Client: The target is a thioredoxin domain-containing protein from Mortierellaceae.

Its sequence is: MAPQIASIIVECRSQEQLEQIIQNTKKVVVLYYSYAMPWGKIAEHKMHVCARALEKGNITTIPFVLVNYAEFYEYGGKIEVQPSTMIKYAAYVDGVERQTTGNSAELEGLVTGLL

The starting minibinder is: MSLSKKEKQAKKVLKIEKKMVKLPKKSLEQIEKAKAKGDEEEKAAILNVFDEKMAVLAAEKKKVKQ

The predicted pose of the binder on its target:
Amino acid sequence: MAPQIASIIVECRSQEQLEQIIQNTKKVVVLYYSYAMPWGKIAEHKMHVCARALEKGNITTIPFVLVNYAEFYEYGGKIEVQPSTMIKYAAYVDGVERQTTGNSAELEGLVTGLL
Amino acid sequence: MSLSKKEKQAKKVLKIEKKMVKLPKKSLEQIEKAKAKGDEEEKAAILNVFDEKMAVLAAEKKKVKQ
């Protein structure tokens, strides 16, 4: 058996689901992106690579949440992303946004800072 | 800064920004080819190269704006 997707990846479908995950989980990594943007697709791939690396290290307690904000606009949510990249990675601890970056190169450091 | 110098600076920044827009598309094409082969190590390498190239472009943009 060769699982291709890390178990800690979560595809978020609504604002309510996102808020529930953030408030009910000690540590959460969130990517806000659009599937229609090439940089967004790159950022998504980095989430998968990083999540797989954590899973290989037996760290499975930090969900990696994918939020496709093209769908969020339809539900009234408005998300502040970095204008130059149109993405945002955010680390939440105890329901509080502790660190963010709009640069995929900084994802590993943001995650390491949670450990 | 004179108008002519500001125009030259703006042209350089625009050229760099165009490269920064194109790079994700090129990297995705490479990632899709690696994905079709099932080569997870190649995908990770392509992402690392993307980050390195983007950092070079960002540094060049910052240098021009000094």

Consultant: Every structure here is a model, and every verdict on binding is predicted from it rather than measured.

Client: What does K to H at position 35 of the binder do?

Consultant: This edit is computed to be favorable against the starting design. In helix 1, K35 has no lasting contact with the target, whereas H35 rests against the target's H45. A compact ring may settle there more readily than a flexible lysine. Binder P24 loses target P38, and binder L47 loses target I42, yet the mutant becomes the reference, the design that edits are made on and compared with.

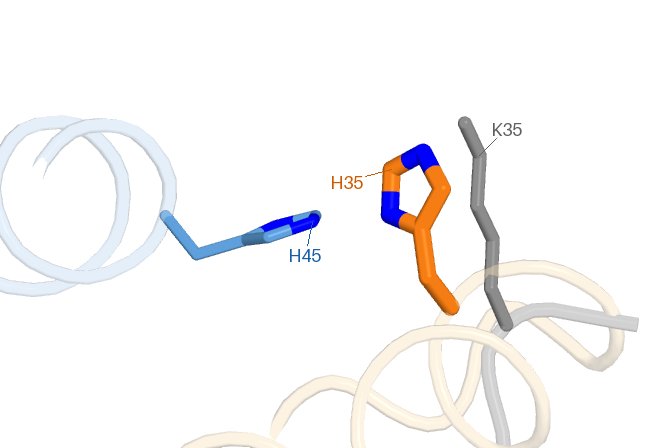
K to H at binder position 35 beside target H45, with the old side chain gray, the new one orange and the target blue. Throughout, dashed lines are the polar contacts of just the one model drawn; the text follows the consensus of the predictions, so the two can differ.

Client: What about P to A at position 24, E to R at position 40 and L to H at position 47?

Consultant: Together they are computed to be strongly unfavorable, and the mutant cannot be placed reliably. In the reference, P24 touches target W39, E40 forms a salt bridge with target R52, and L47 lies against target H45, K46 and V49. Arginine could repel R52, and histidine could suit the leucine's site poorly, but the effects cannot be separated.

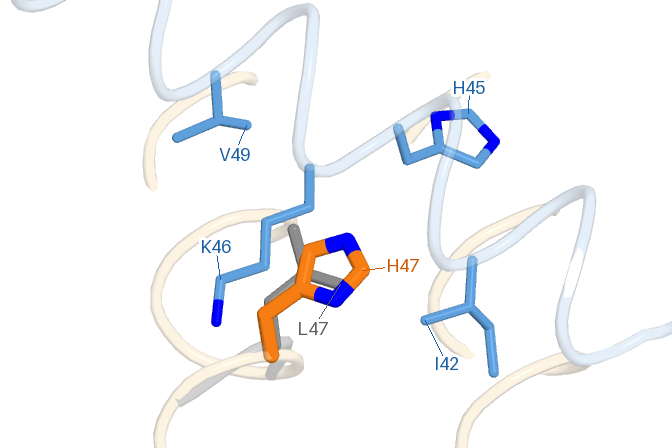
L to H at position 47, overlaid on the reference pose, with target I42, H45, K46 and V49.

Client: And L to F at position 28 with K to T at position 43?

Consultant: The pair is computed to be highly unfavorable. Binder L28 fits against target P38, K41 and I42, while binder K43 hydrogen-bonds to target H45. Phenylalanine may be too bulky, or threonine too short to keep that bond. No dependable model of the complex is available to decide, and the reference stands.

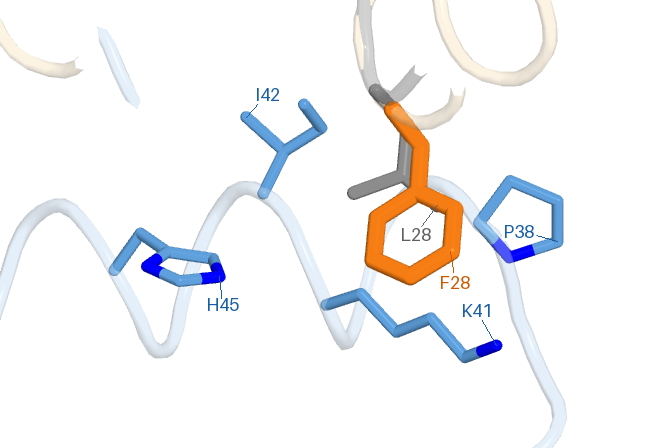
L to F at position 28, with target P38, K41, I42 and H45.

Client: How do P to Y at position 24, F to Y at position 50 and D to E at position 51 fare?

Consultant: They are computed to be very unfavorable, leaving the binder's placement uncertain. In the reference, P24 and F50 both meet target W39, and D51 makes a salt bridge to target K46 and a hydrogen bond to target S104. Every replacement is larger, so crowding is plausible, though no single edit can be blamed.

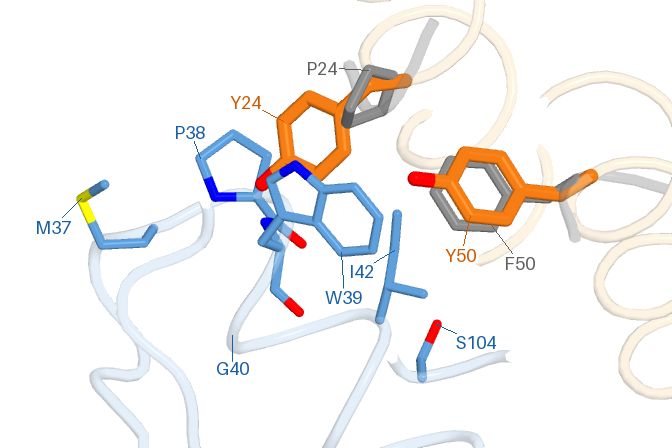
P to Y at position 24 and F to Y at position 50, overlaid on the reference pose, with target P38, W39, I42 and S104.

Client: What happens with A to P at position 44?

Consultant: It is computed to be unfavorable by a wide margin, with no trustworthy bound arrangement. Binder A44 only grazes target V49, but it sits within helix 2. Proline lacks the backbone hydrogen a helix needs and probably distorts this stretch of the binding face.

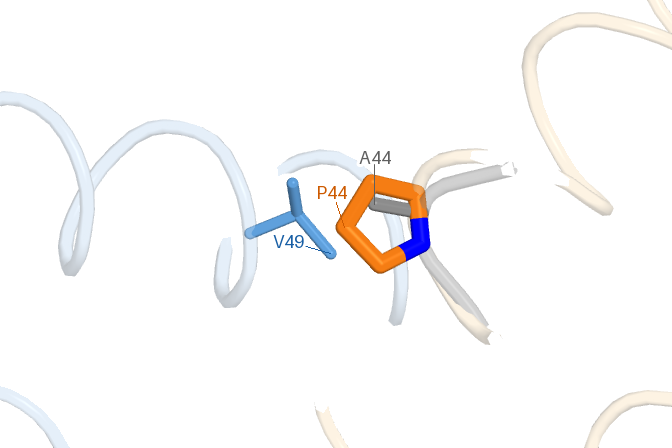
A to P at position 44, with target V49.

Client: And I to F at position 31?

Consultant: That mutant is computed to be strongly unfavorable. From helix 1, I31 nestles against target I42 and H45, but with phenylalanine no convincing complex emerges. Both side chains are hydrophobic, which suggests that size and shape matter here.

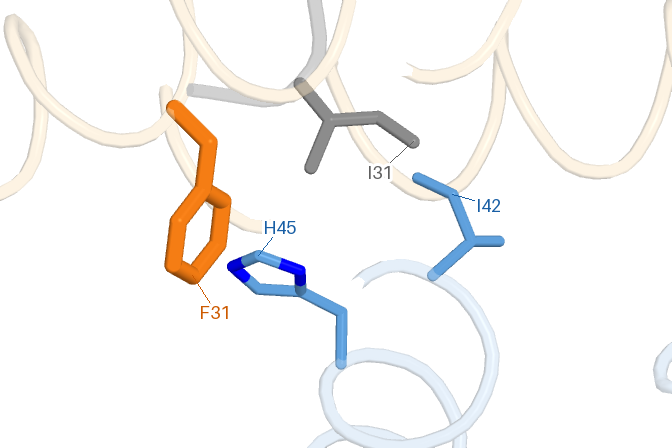
I to F at position 31, with target I42 and H45.

Client: What does E to R at position 32 give?

Consultant: The charge reversal is computed to be highly unfavorable. Binder E32, in helix 1, touches target H45 and hydrogen-bonds to it, while the arginine's contacts cannot be reliably modeled. Replacing a hydrogen-bond acceptor with a long, positive donor may break that pairing. E32 stays.

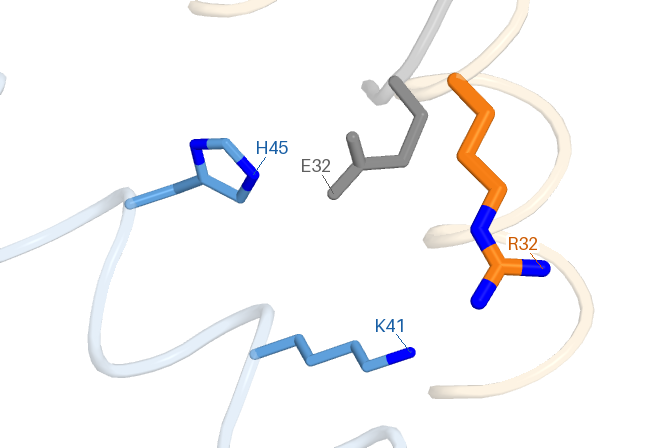
E to R at position 32, with target K41 and H45.

Client: How about K to Y at position 43 with A to L at position 58?

Consultant: This pair is computed to be favorable, and both helix 2 edits enter the reference. Y43 keeps the lysine's hydrogen bond to target H45, adds contact with target V49 and removes a positive charge near target R52. L58 reaches target W39 and N103, where alanine has no steady contact. Elsewhere, binder P24 regains target P38. Broader packing and less repulsion could both help, so neither edit gets sole credit.

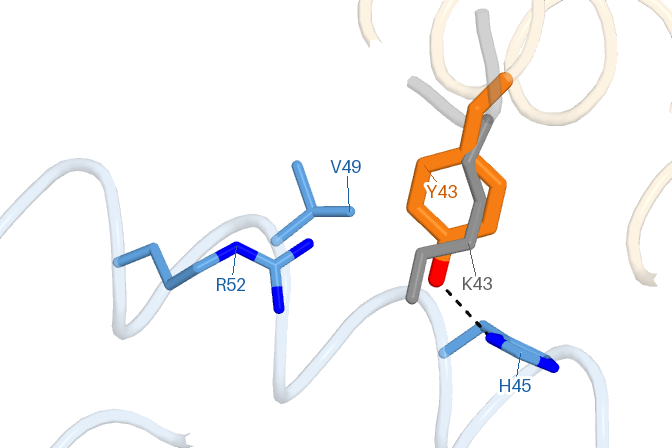
K to Y at position 43, with target H45, V49 and R52.

Client: And E to Y at position 40 with A to V at position 44?

Consultant: The mutant is computed to be favorable and becomes the reference. Binder position 40 gives up its salt bridge with target R52 and lays a tyrosine against that residue instead. V44 meets target V49, which alanine does not consistently reach. The added packing along helix 2 may outweigh the lost charge pair, although neither edit is seen alone.

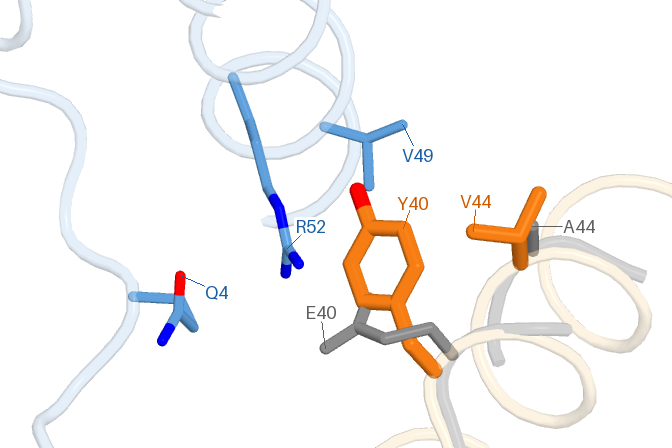
E to Y at position 40 and A to V at position 44, with target Q4, V49 and R52.

Client: What comes of V to N at position 21, P to S at position 24 and K to R at position 63?

Consultant: The combination is computed to be favorable, so all three carry forward. Binder positions 21 and 63 make no stable target contact before or after, and S24 touches target P38 and W39 just as proline does. What is new is binder M20 leaning on target W39. Removing a proline may let helix 1 settle differently, but the contacts do not show which edit matters.

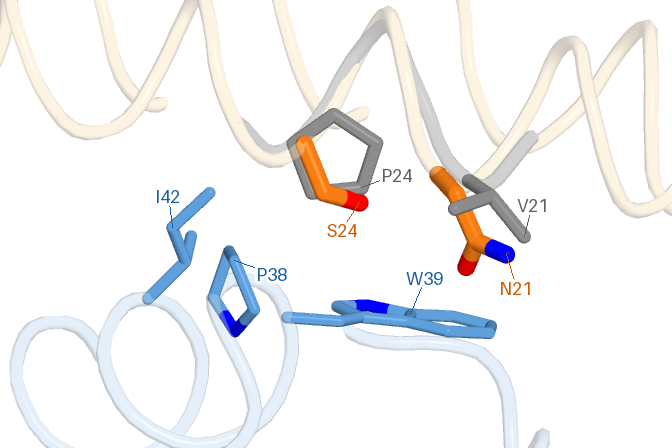
P to S at position 24 and V to N at position 21, with target P38, W39 and I42.

Client: What about L to W at position 28 with V to F at position 44?

Consultant: These are computed to be very unfavorable, and the binder finds no clear seat. In the reference, L28 sits against target P38, K41 and I42, and V44 now only brushes target V49. Either large ring could hold its helix away from the target.

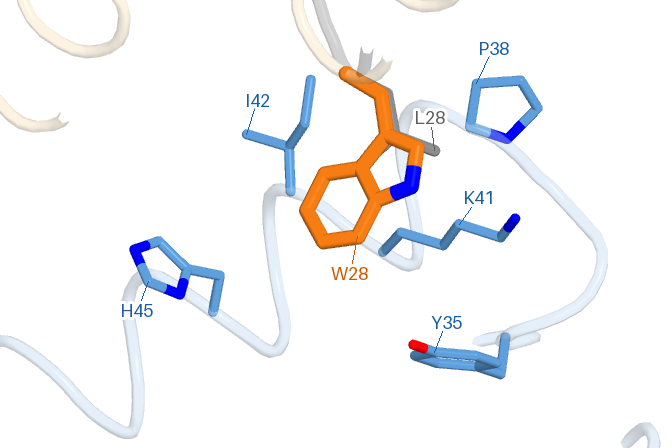
L to W at position 28, with target Y35, P38, K41, I42 and H45.

Client: And L to Y at position 28 with F to S at position 50?

Consultant: By a large margin, this mutant is computed to be unfavorable, with its placement unresolved. Serine removes the binder ring that covers target W39 and I42, while tyrosine enlarges the side chain facing target P38 and K41. Every mutant with an aromatic residue at position 28 fares badly, suggesting limited room, though each also carries another edit.

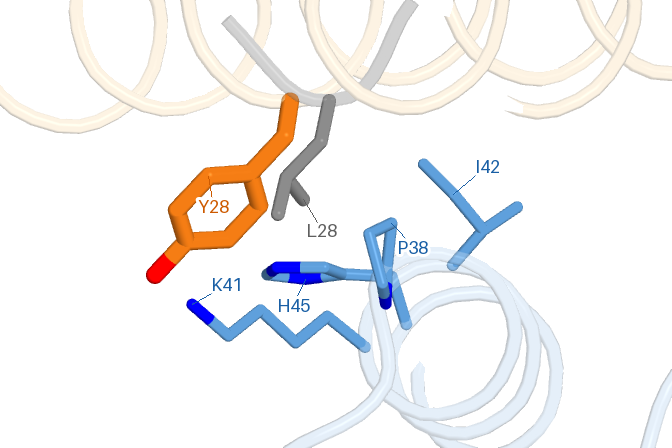
L to Y at position 28, with target P38, K41, I42 and H45.

Client: How do K to V at position 25 and F to L at position 50 compare with the reference?

Consultant: They are computed to be strongly unfavorable. Binder position 25 skims target P38 either way, and L50 still meets target W39 and I42. Around them, however, M20, S24 and D51 lose their packing against target W39, P38 and K46, respectively, while H35 picks up target P3. Leucine may support its neighbors less well than the ring does, but the valine could contribute too.

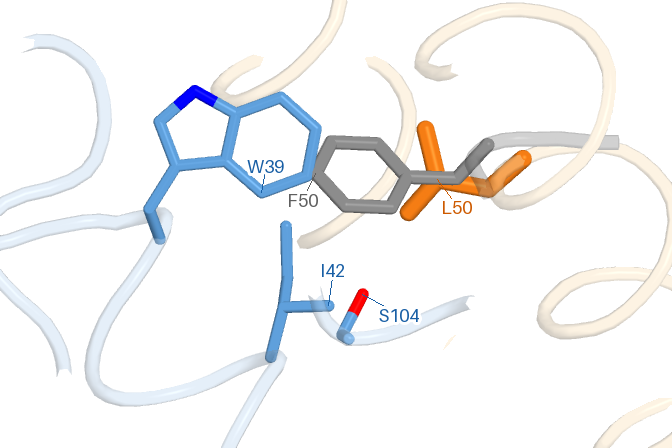
F to L at position 50, with target W39, I42 and S104.

Client: What does D to Q at position 51 do?

Consultant: On its own, it is computed to be highly unfavorable, yielding no credible complex. Binder D51 pairs with the charge of target K46, hydrogen-bonds to target S104 and touches target A105. Glutamine is neutral and longer, so it forfeits the salt bridge and probably misplaces the hydrogen bond.

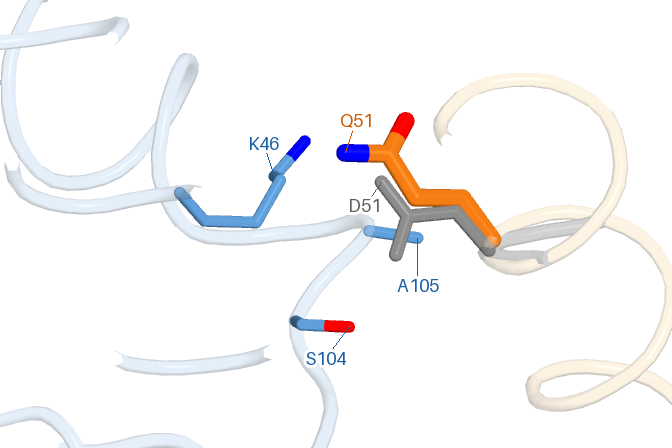
D to Q at position 51, overlaid on the reference pose, with target K46, S104 and A105.

Client: And Y to F at position 43, F to G at position 50 and D to N at position 51?

Consultant: This set is computed to be very unfavorable, and its contacts are too uncertain to describe. F43 lacks the hydroxyl that presumably bonds to target H45. G50 offers no side chain to target W39 and I42 and may loosen helix 2, while N51 has no charge for target K46. Any of these losses could account for the result.

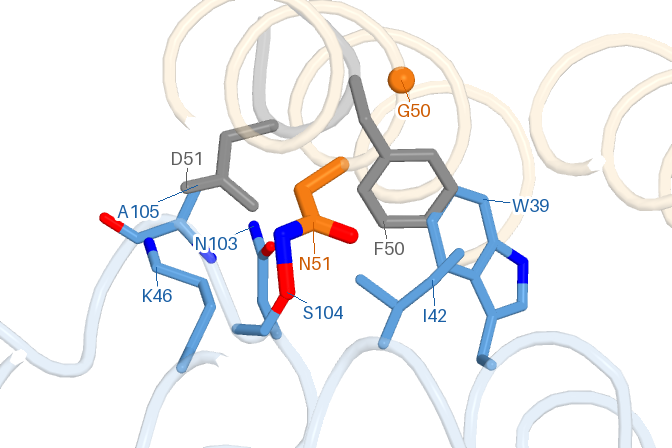
D to N at position 51 and F to G at position 50, with target W39, I42, K46, N103, S104 and A105.

Client: What about S to R at position 24?

Consultant: Arginine here is computed to be strongly unfavorable. It keeps the serine's contact with target W39 but not with target P38. Binder D51 and L58 also lose their packing against target S104 and W39, respectively, as binder H35 and Y40 gain target P3. Such scattered changes suggest that the long side chain shifts the whole binder.

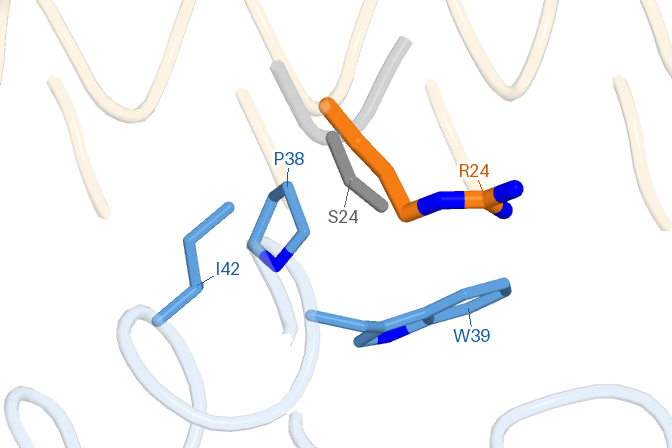
S to R at position 24, with target P38, W39 and I42.

Client: How do E to R at position 17, K to E at position 25 and F to M at position 50 fare?

Consultant: Together they are computed to be highly unfavorable. Binder position 17 loses a faint contact with target T85, position 25 still skims target P38, and M50 retains target W39 and I42. However, binder M20 and L58 both come away from W39, and binder S24 from P38. Flexible methionine may be a poor substitute for a flat ring, though the two charge reversals cloud that reading.

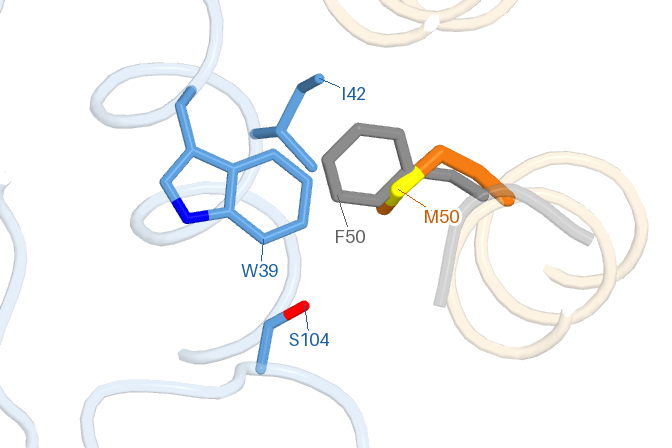
F to M at position 50, with target W39, I42 and S104.

Client: And S to P at position 24 with L to I at position 28?

Consultant: The pair is computed to be very unfavorable, so the reference holds. Like serine, P24 touches target P38 and W39, while I28 keeps target K41 and I42 but loses P38. Binder D51 no longer nestles against target S104, nor binder L58 against W39. Isoleucine's different branching, the restored proline or both may alter how the binder sits.

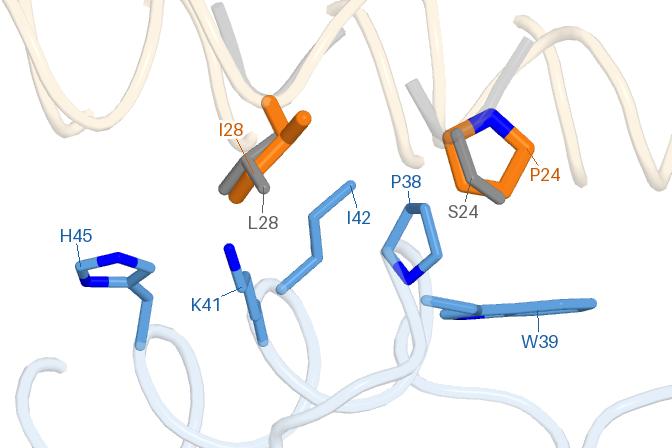
L to I at position 28 and S to P at position 24, with target P38, W39, K41, I42 and H45.

Client: Which design comes out best overall?

Consultant: The current reference, which is computed to be far more favorable than the start and has a confidently modeled interface. Its edited residues are N21, S24, H35, Y40, Y43, V44, L58 and R63.

Its sequence is: MSLSKKEKQAKKVLKIEKKMNKLSKKSLEQIEKAHAKGDYEEYVAILNVFDEKMAVLLAEKKRVKQ

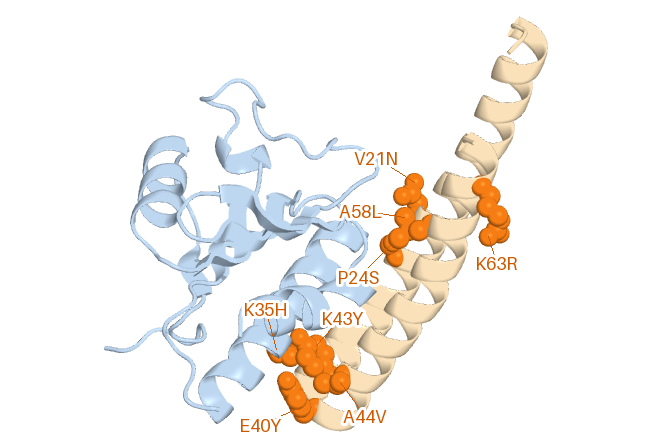
The whole final complex, with the target pale blue, the binder pale orange and side chains that differ from the start as orange spheres.

Client: So what does this target want from a binder?

Consultant: The predictions favor hydrophobic cover for target W39, supplied by binder M20, F50, M54 and L58, with a small serine at position 24. Aliphatic L28 and I31 suit the surface around target I42, and L47 lies against target H45 and K46. Tyrosines at binder positions 40 and 43, each introduced alongside another edit, extend the packing to target R52 and V49, with Y43 hydrogen-bonding to target H45. At position 51, a short, negative aspartate is preferred for linking target K46 and S104.

Single edits argue against arginine at binder position 24 or 32, phenylalanine at 31, proline at 44 and glutamine at 51. The predictions also disfavor replacing L28 or F50, even with another hydrophobic residue, although that evidence comes only from combined edits.